# Edits to a minibinder against phosphopantetheine adenylyltransferase

The target was bacterial phosphopantetheine adenylyltransferase.

Target sequence: MIALYPGSFDPITLGHLDVIERASRLFSKVIVAVLKNPNKTPLFSPEQRQAQISLSTAHLKNVEVDTFSGLTVAYARQRGAKVIVRGLRVLSDFDVELQMAHTNKLLAPELETLFLATASEHSFVSSSLVKEVAKLGGPIDHLVPAPVIRDLRERFPLA

Starting binder sequence: PPRYRVLVFPASNGKDPLILEFSNPESFEEIAEVLRRFFRDLGDEGRIEEALRRLREAADELR

A model of the two together, with the target as the first chain:
Amino acid sequence: MIALYPGSFDPITLGHLDVIERASRLFSKVIVAVLKNPNKTPLFSPEQRQAQISLSTAHLKNVEVDTFSGLTVAYARQRGAKVIVRGLRVLSDFDVELQMAHTNKLLAPELETLFLATASEHSFVSSSLVKEVAKLGGPIDHLVPAPVIRDLRERFPLA
Amino acid sequence: PPRYRVLVFPASNGKDPLILEFSNPESFEEIAEVLRRFFRDLGDEGRIEEALRRLREAADELR
């Protein structure tokens, strides 16, 4: 069974990596899919985000990284995925996630949605929090994978 | 509106649930294998039988 893990990953965090690692143990293949959203100005390009995730998941044999645009369910069908995986953090709005999953079922009733709770040490970390801490010159080593540390410090050099 | 069931599968550690929005009975066997792997990975194989029973009940209700 192929699972799809869609998101912006701008950047990938240790919370995202935890979900990817756990999903890689549940499914025969996991596609980590970077959403290209024309209505947002991302910190990193889709290509940079794909590279960050690929380097961070190189130890996982059944993880593929790709970019996509448009409807998640259309991309899932194109890739033969039967399950959409989402992570849940302590700070996540589960009502919003459940409504998104319900909307996906209206469009593609054959797709299942599976939520994985994030490990507690990563449960408060979002990409937005990471960006804010990095902009302020705070410590990020415990928030993101190593490739992301380098890219954030190039983008926001320490004074 | 499509029919679905939300199933929550708690782990014995109490902190790492798997939550499934399930709607397709034809997926039963594939999802059952995902649940077996989930509980084996956590060292919680004693919960598999009950989890599969709950999934079968949901599948039967959705037919």
């Amino acid at each position: 069974m192929i699972a799809l893990y869609p998101g912006s990953f701008d950047p990938i965090t240790l919370g995202h990596l935890d979900v990817i690692e756990r999903a890689s143990r549940l499914f025969s293949k996991v596609i980590v899919a970077v959403l290209k959203n024309p209505n947002k100005t991302p910190l990193f390009s889709p290509e940079q985000r794909q590279a960050q995730i690929s380097l961070s998941t190189a130890h996982l044999k059944n993880v593929e990284v790709d970019t996509f645009s448009g409807l998640t369910v259309a991309y899932a069908r194109q890739r033969g995925a039967k399950v959409i995986v989402r992570g849940l953090r302590v700070l996540s709005d589960f009502d919003v996630e459940l409504q998104m999953a319900h909307t996906n079922k209206l469009l593609a009733p054959e797709l299942e949605t599976l939520f994985l709770a994030t490990a507690s040490e990563h449960s408060f970390v979002s990409s937005s929090l990471v960006k804010e801490v990095a902009k302020l010159g705070g410590p990020i080593d415990h928030l993101v994978p190593a490739p992301v540390i380098r890219d954030l410090r190039e983008r926001f050099p320490l004074a | 509106p499509p029919r679905y069931r939300v199933l929550v599968f708690p782990a014995s550690n109490g902190k790492d649930p798997l939550i499934l929005e399930f709607s397709n009975p034809e997926s039963f066997e594939e999802i059952a294998e995902v649940l077996r792997r989930f509980f084996r990975d956590l060292g919680d194989e004693g919960r598999i039988e009950e989890a599969l029973r709950r999934l079968r009940e949901a599948a039967d209700e959705l037919r």

All structures and outcomes came from computation and were not measured by experiment.

1. The Y4D+E30D candidate's predicted engagement with the target faded. In a binder loop, Y4 had rested against target H102 and K105, whereas aspartate found no lasting partner, and nearby binder P2 lost contacts too. On the binder's first helix, D30 preserved the contact with target M1 and the salt bridge to K82. This pointed toward Y4D, although neither edit was tested alone. The starting design remained the parent sequence.

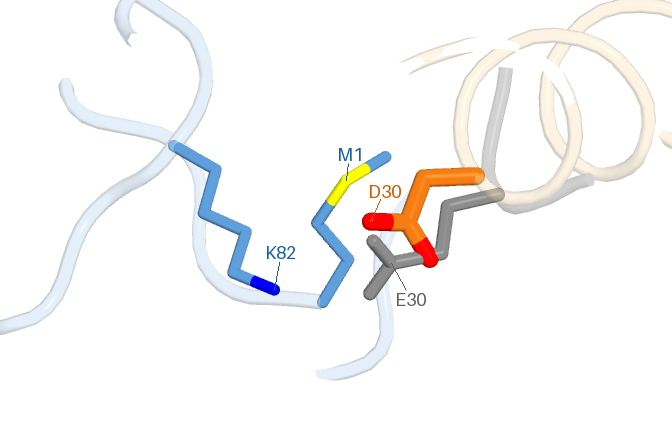
E30D beside target M1 and K82, with the old side chain gray, the new one orange and target residues blue. Throughout, dashed lines are the polar contacts of just the one model drawn; the description keeps to bonds found in a majority of the models.

2. The R37L candidate looked, in prediction, like a far worse binder than the parent sequence. Arginine had reached from the binder's first helix to target L26, and with leucine no reliable binding arrangement emerged. A hydrophobic neighbor thus did not guarantee a home for leucine, perhaps because arginine's length or polar tip mattered.

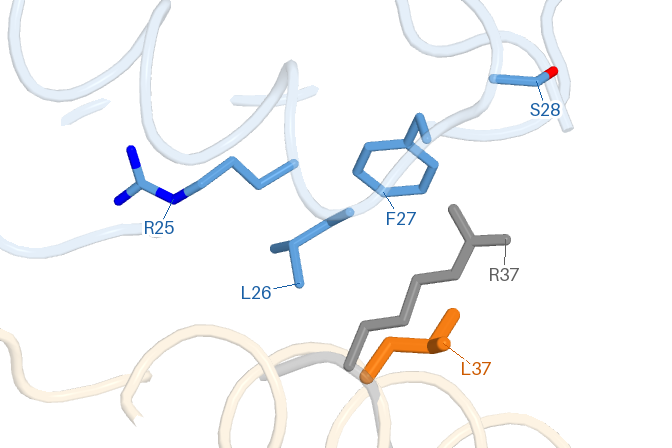
R37L with target R25, L26, F27 and S28.

3. Swapping in P17L+V34A left a much weaker predicted binder. P17, on the binder's second strand, had touched target A117, while V34 on its first helix had lain against target L26 and F27. The candidate could not be placed with confidence, so the damage could not be traced to either site.

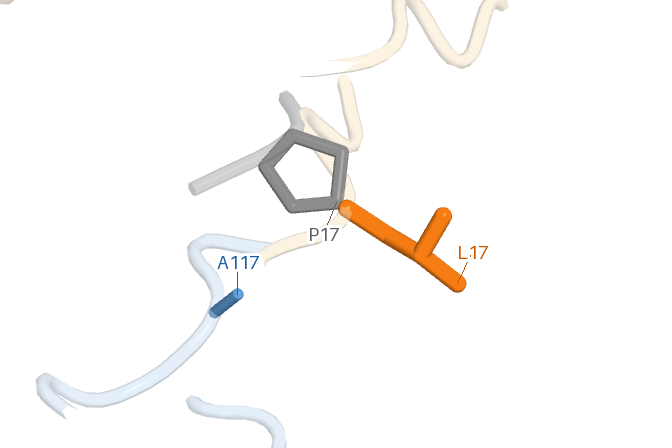
P17L near target A117, with the candidate laid onto the earlier design's pose.

4. With E21Q in place, computed binding rose, and the candidate became the parent sequence. Glutamine kept this strand position's backbone pairing with target T113 and its contacts with the target's helical A101 and K105. Elsewhere, binder Y4 gained a hydrogen bond to target H102. The unchanged local contacts did not explain why removing a negative charge beside a lysine helped.

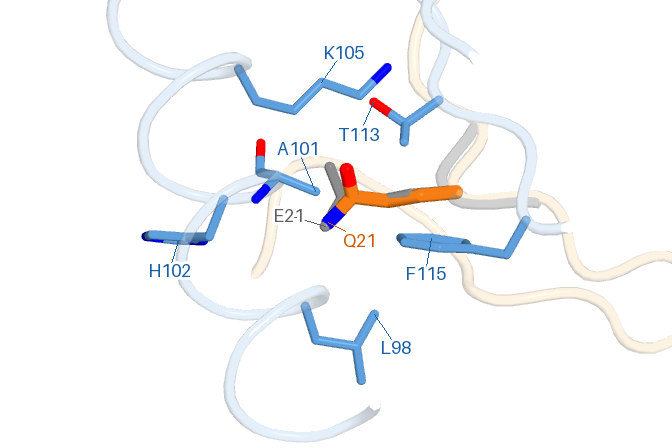
E21Q among target L98, A101, H102, K105, T113 and F115.

5. The predicted change in binding for I31R was a decrease. Isoleucine on the binder's first helix had contacted target M1 and E112; arginine instead met target V83 and formed a salt bridge with E112. Other contacts appeared, but binder Y4 lost its hydrogen bond to target H102 and binder Q21 its packing against target K105. The salt bridge may not have repaid the cost of drawing charged groups out of water.

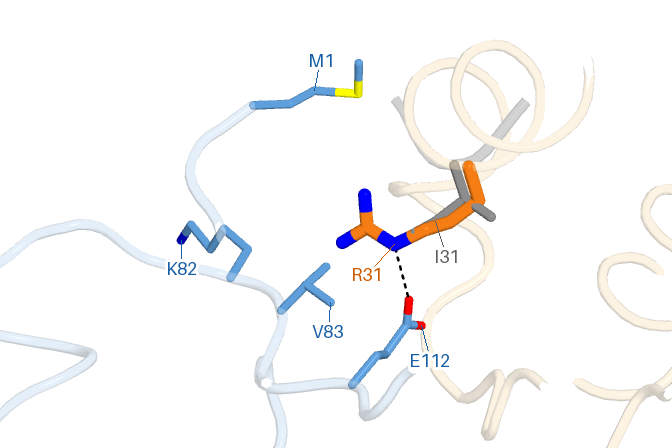
I31R with target M1, K82, V83 and E112.

6. Introducing P17E raised modelled binding, and the edit joined the parent sequence. Proline had only grazed target F115 and A117, whereas glutamate paired with A117 backbone to backbone. Binder K15 also gained a backbone bond to target A119, and binder D16 a hydrogen bond to target T118. Replacing proline, which has a constrained backbone and no amide hydrogen, plausibly let the strand pairing extend. Leucine had offered that freedom in candidate 3, however, so either the side chain also mattered or V34A had masked the benefit.

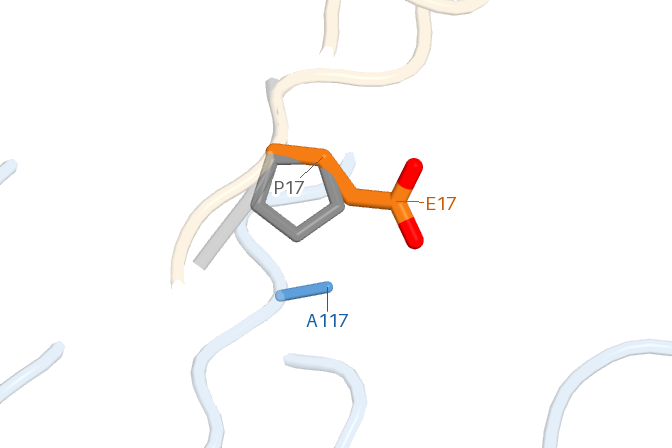
P17E beside target A117.

7. The D16M candidate's expected engagement with the target dropped sharply. Aspartate on the binder strand had formed a salt bridge with target R22 and a hydrogen bond with T118. Methionine's uncharged, largely nonpolar side chain was suited to neither role, and no convincing complex was obtained.

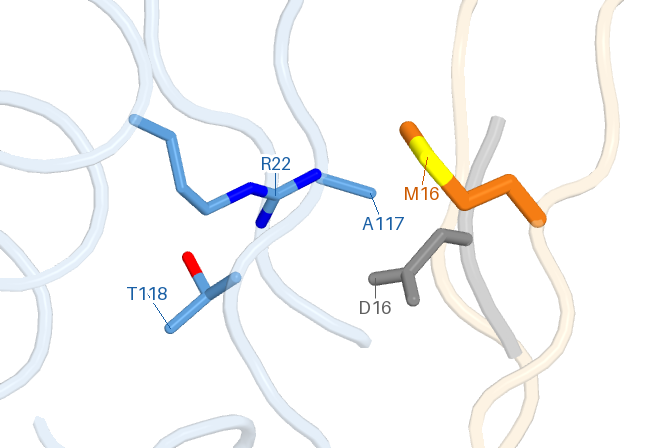
D16M with target R22, A117 and T118.

8. The D16S candidate also looked like a far poorer binder than the parent sequence in the calculations. Serine merely brushed target R22, A117 and T118, and the losses elsewhere included the salt bridge from binder E30 to target K82. Together with the methionine result, this suggested that position 16 needed aspartate's charge and reach, and that polarity alone was insufficient.

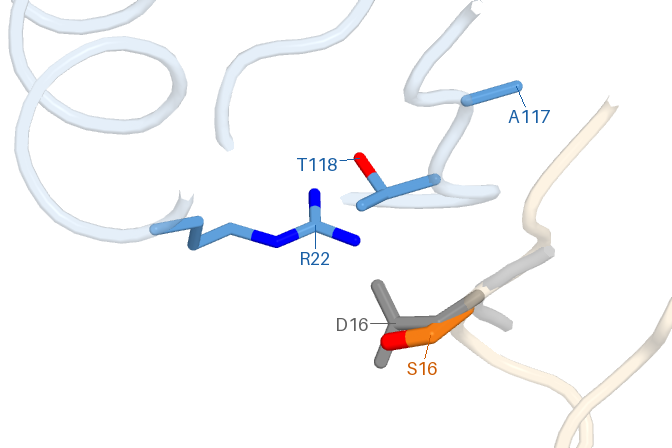
D16S with target R22, A117 and T118.

9. Swapping in D41P was predicted to leave a far weaker binder, with no dependable placement on the target. Aspartate had lain against target R25 and formed a salt bridge with it. Proline removed that charge and may also have distorted the binder's first helix.

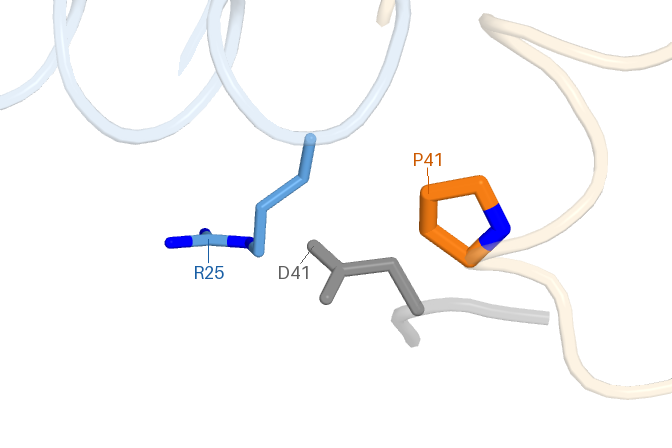
D41P near target R25, with the candidate laid onto the earlier design's pose.

10. With Y4W+R37M in place, modelled binding fell steeply. Binder Y4 had engaged target H102 and K105, and binder R37 had met target L26, but neither replacement held a lasting contact. The binder shifted, and its P2 came away from target H102, K105 and L106. Large hydrophobic side chains were apparently poor substitutes, though each edit's share was unresolved.

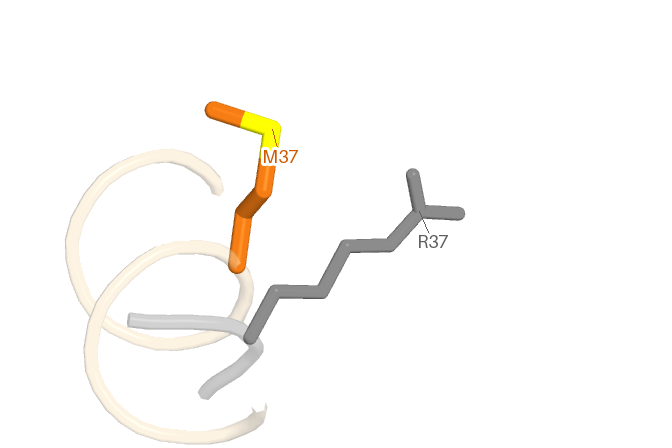
R37M with the old binder laid onto the new pose and no target residue close enough to be drawn.

11. For Y4L+I31L, the calculations gave essentially no change in binding, and the parent sequence was kept. Binder L31 touched target M1 as isoleucine had, consistent with a conservative exchange. Binder L4 lost tyrosine's hydrogen bond to target H102 and only skimmed H102 and K105, so the tyrosine contacts appeared dispensable in this combination.

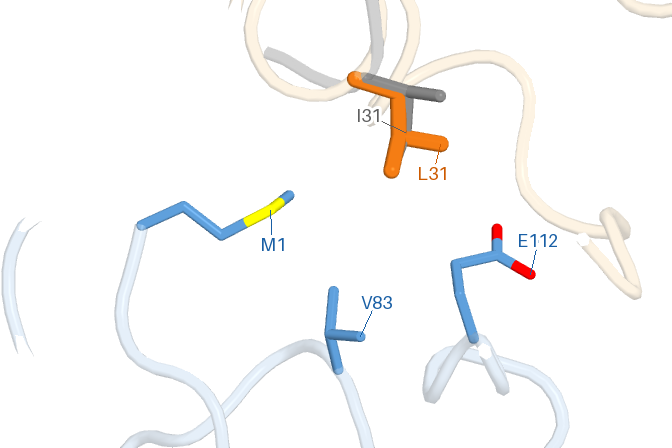
I31L with target M1, V83 and E112.

12. Introducing N24D left predicted binding about intact, and the edit was not carried forward. This binder loop residue bonded to target E112 through its backbone both before and after, which probably explained why the added charge was tolerated.

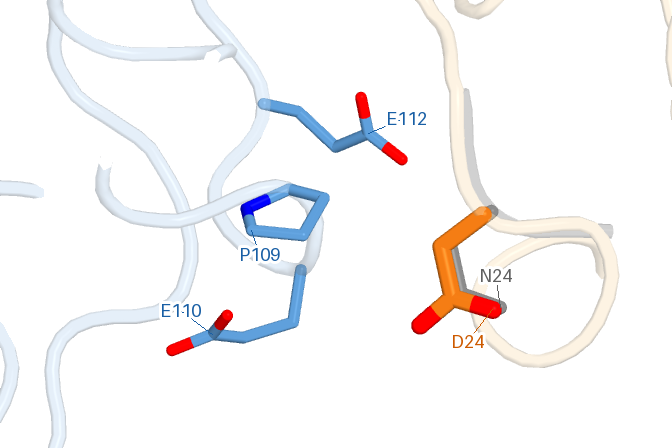
N24D beside target P109, E110 and E112.

13. The I19G candidate's computed engagement with the target weakened greatly, and its placement became uncertain. Isoleucine, in the middle of the binder strand, had nestled against target F94 and F115 while pairing with the F115 backbone. Glycine offered no side chain to cover these aromatic residues, and its flexibility may have loosened the strand.

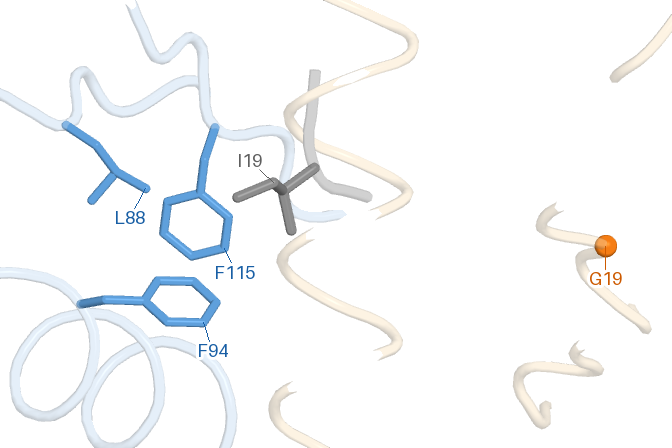
I19G near target L88, F94 and F115, with the candidate laid onto the earlier design's pose.

14. The S23H candidate looked neither better nor worse in predicted binding than the parent sequence, which was retained. Serine in this binder loop had hydrogen-bonded to target K105, E112 and the P109 backbone. Histidine gave up those side-chain bonds but lay against K105 and E112 and kept its backbone bond to E112. This packing, with a new bond from binder S27 to target E112, may have offset the losses, which included binder P2's contacts.

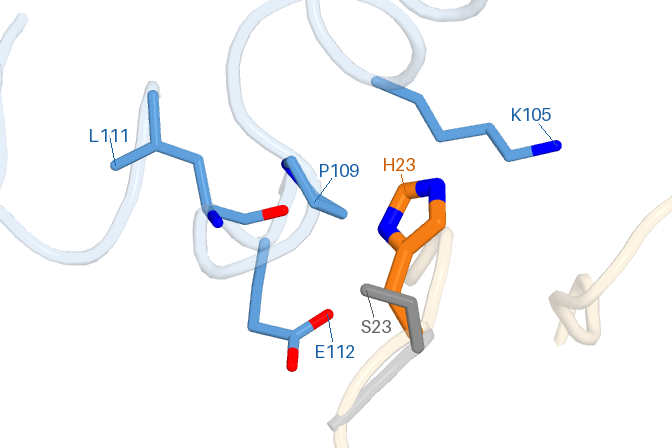
S23H among target K105, P109, L111 and E112.

15. The computed change in binding for V8E+E30W was an increase, and both edits entered the parent sequence. Binder position 30 traded its salt bridge with target K82 for broader packing across target M1, V83 and E112. Binder Q21 gained a hydrogen bond to the backbone of target A101, and binder N24 to those of P109 and E110, while binder F22 and I31 lost packing. Position 8, on the binder's first strand, had no lasting target contact in either form. Tryptophan's broad ring was therefore the likelier cause, but was never tested alone.

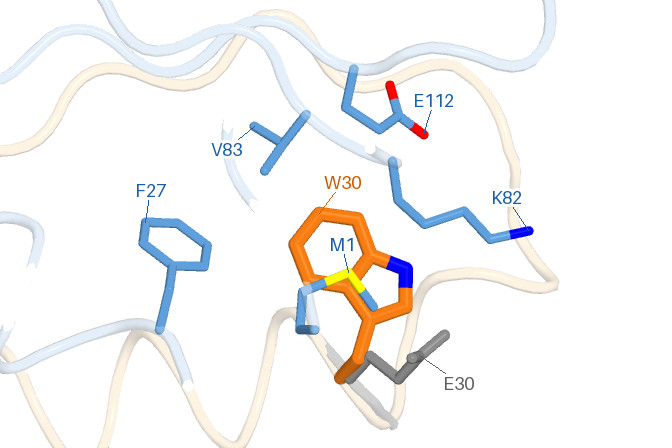
E30W among target M1, F27, K82, V83 and E112.

16. Introducing Y4N+I19L lowered expected binding. Binder L19 retained isoleucine's contacts and also reached target L88. Binder N4, however, scarcely met target H102, and binder P2 lost its hold on the same target helix. Since similar loop losses had been tolerated separately in candidates 11 and 14, the contacts did not settle which edit was responsible.

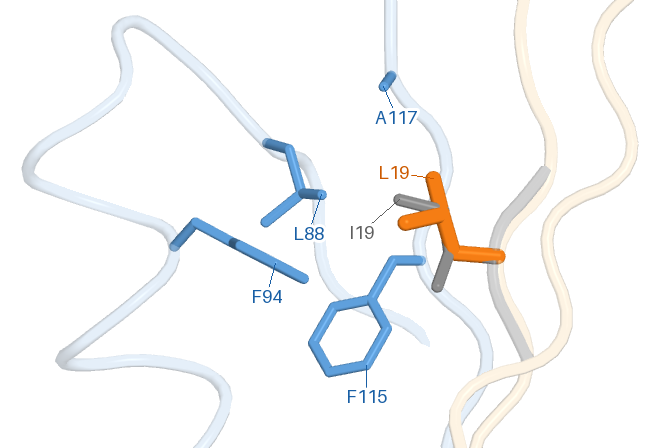
I19L with target L88, F94, F115 and A117.

17. The Y4L+S23D candidate's modelled engagement with the target faded markedly. Binder L4 had no lasting partner. Binder D23 still touched target K105 but lost all of serine's hydrogen bonds, including the backbone bond to target E112 that histidine had kept. Because Y4L had been tolerated in candidate 11, repulsion between D23 and E112 was a plausible, unproven cause.

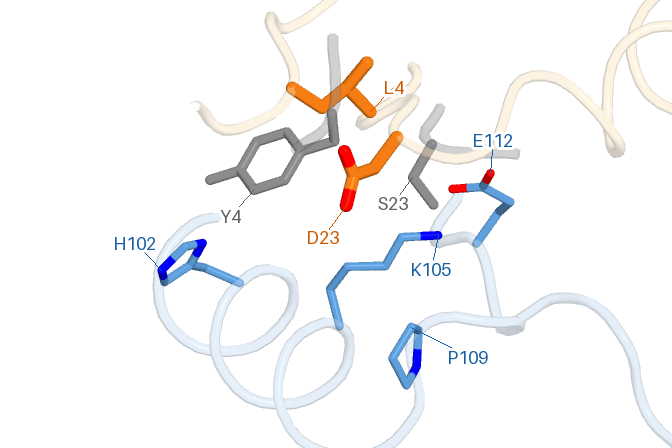
Y4L+S23D with target H102, K105, P109 and E112.

18. The K15A+V34A candidate looked about equal to the parent sequence in predicted binding and was not adopted. Binder A15 lost packing against target A119 but kept the backbone bond. Binder A34 kept target F27 and lost L26, while binder W30 now reached F27, perhaps compensating. This tolerance cast suspicion on P17L in candidate 3, although the parent sequence had since changed.

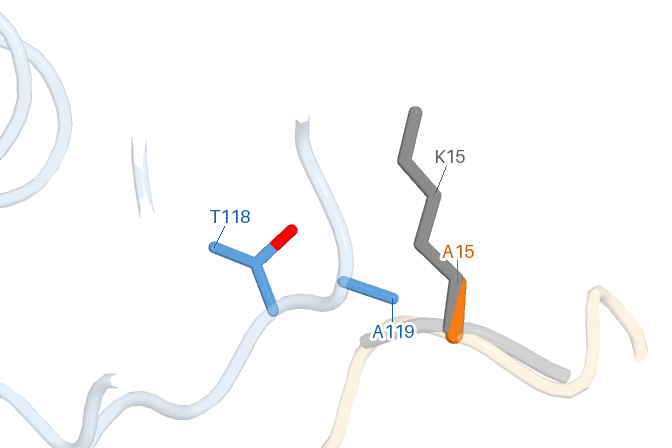
K15A beside target T118 and A119.

The best design was candidate 15, carrying V8E+P17E+E21Q+E30W. It was predicted to bind far better than the starting design, through a confidently modelled interface.

Final binder sequence: PPRYRVLEFPASNGKDELILQFSNPESFEWIAEVLRRFFRDLGDEGRIEEALRRLREAADELR

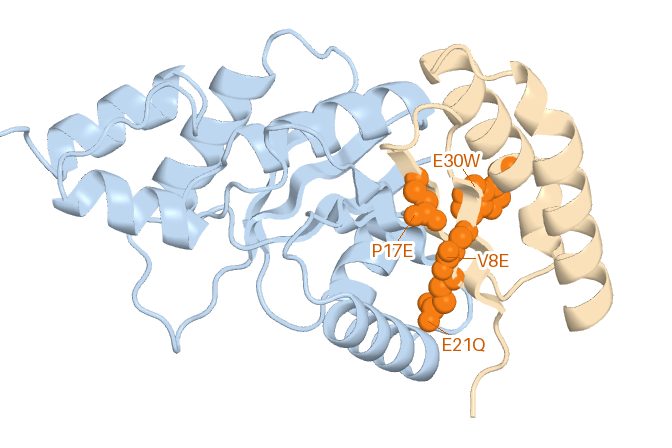
The final complex, with the target pale blue, the binder pale orange and side chains that differ from the start as orange spheres.

The predictions favored a binder whose backbone paired with target T113, F115, A117 and A119. Along that stretch they preferred aspartate at binder position 16 for target R22 and T118, glutamate over proline at 17, a bulky aliphatic residue such as isoleucine at 19 for target F94 and F115, and glutamine over glutamate at 21. The following binder loop accepted serine or histidine at 23, both preserving a backbone bond to target E112. On the binder's first helix, the favored set was tryptophan at 30 (introduced with V8E) over target M1 and V83, an aliphatic residue at 31, arginine at 37 against target L26, and aspartate at 41 opposite target R25.

The predictions disfavored losing the charge at binder position 16, glycine at 19, arginine at 31, hydrophobic replacements at 37 and proline at 41. Paired edits also cautioned, less firmly, against leucine at 17, aspartate at 23, and aspartate, asparagine or tryptophan in place of binder Y4.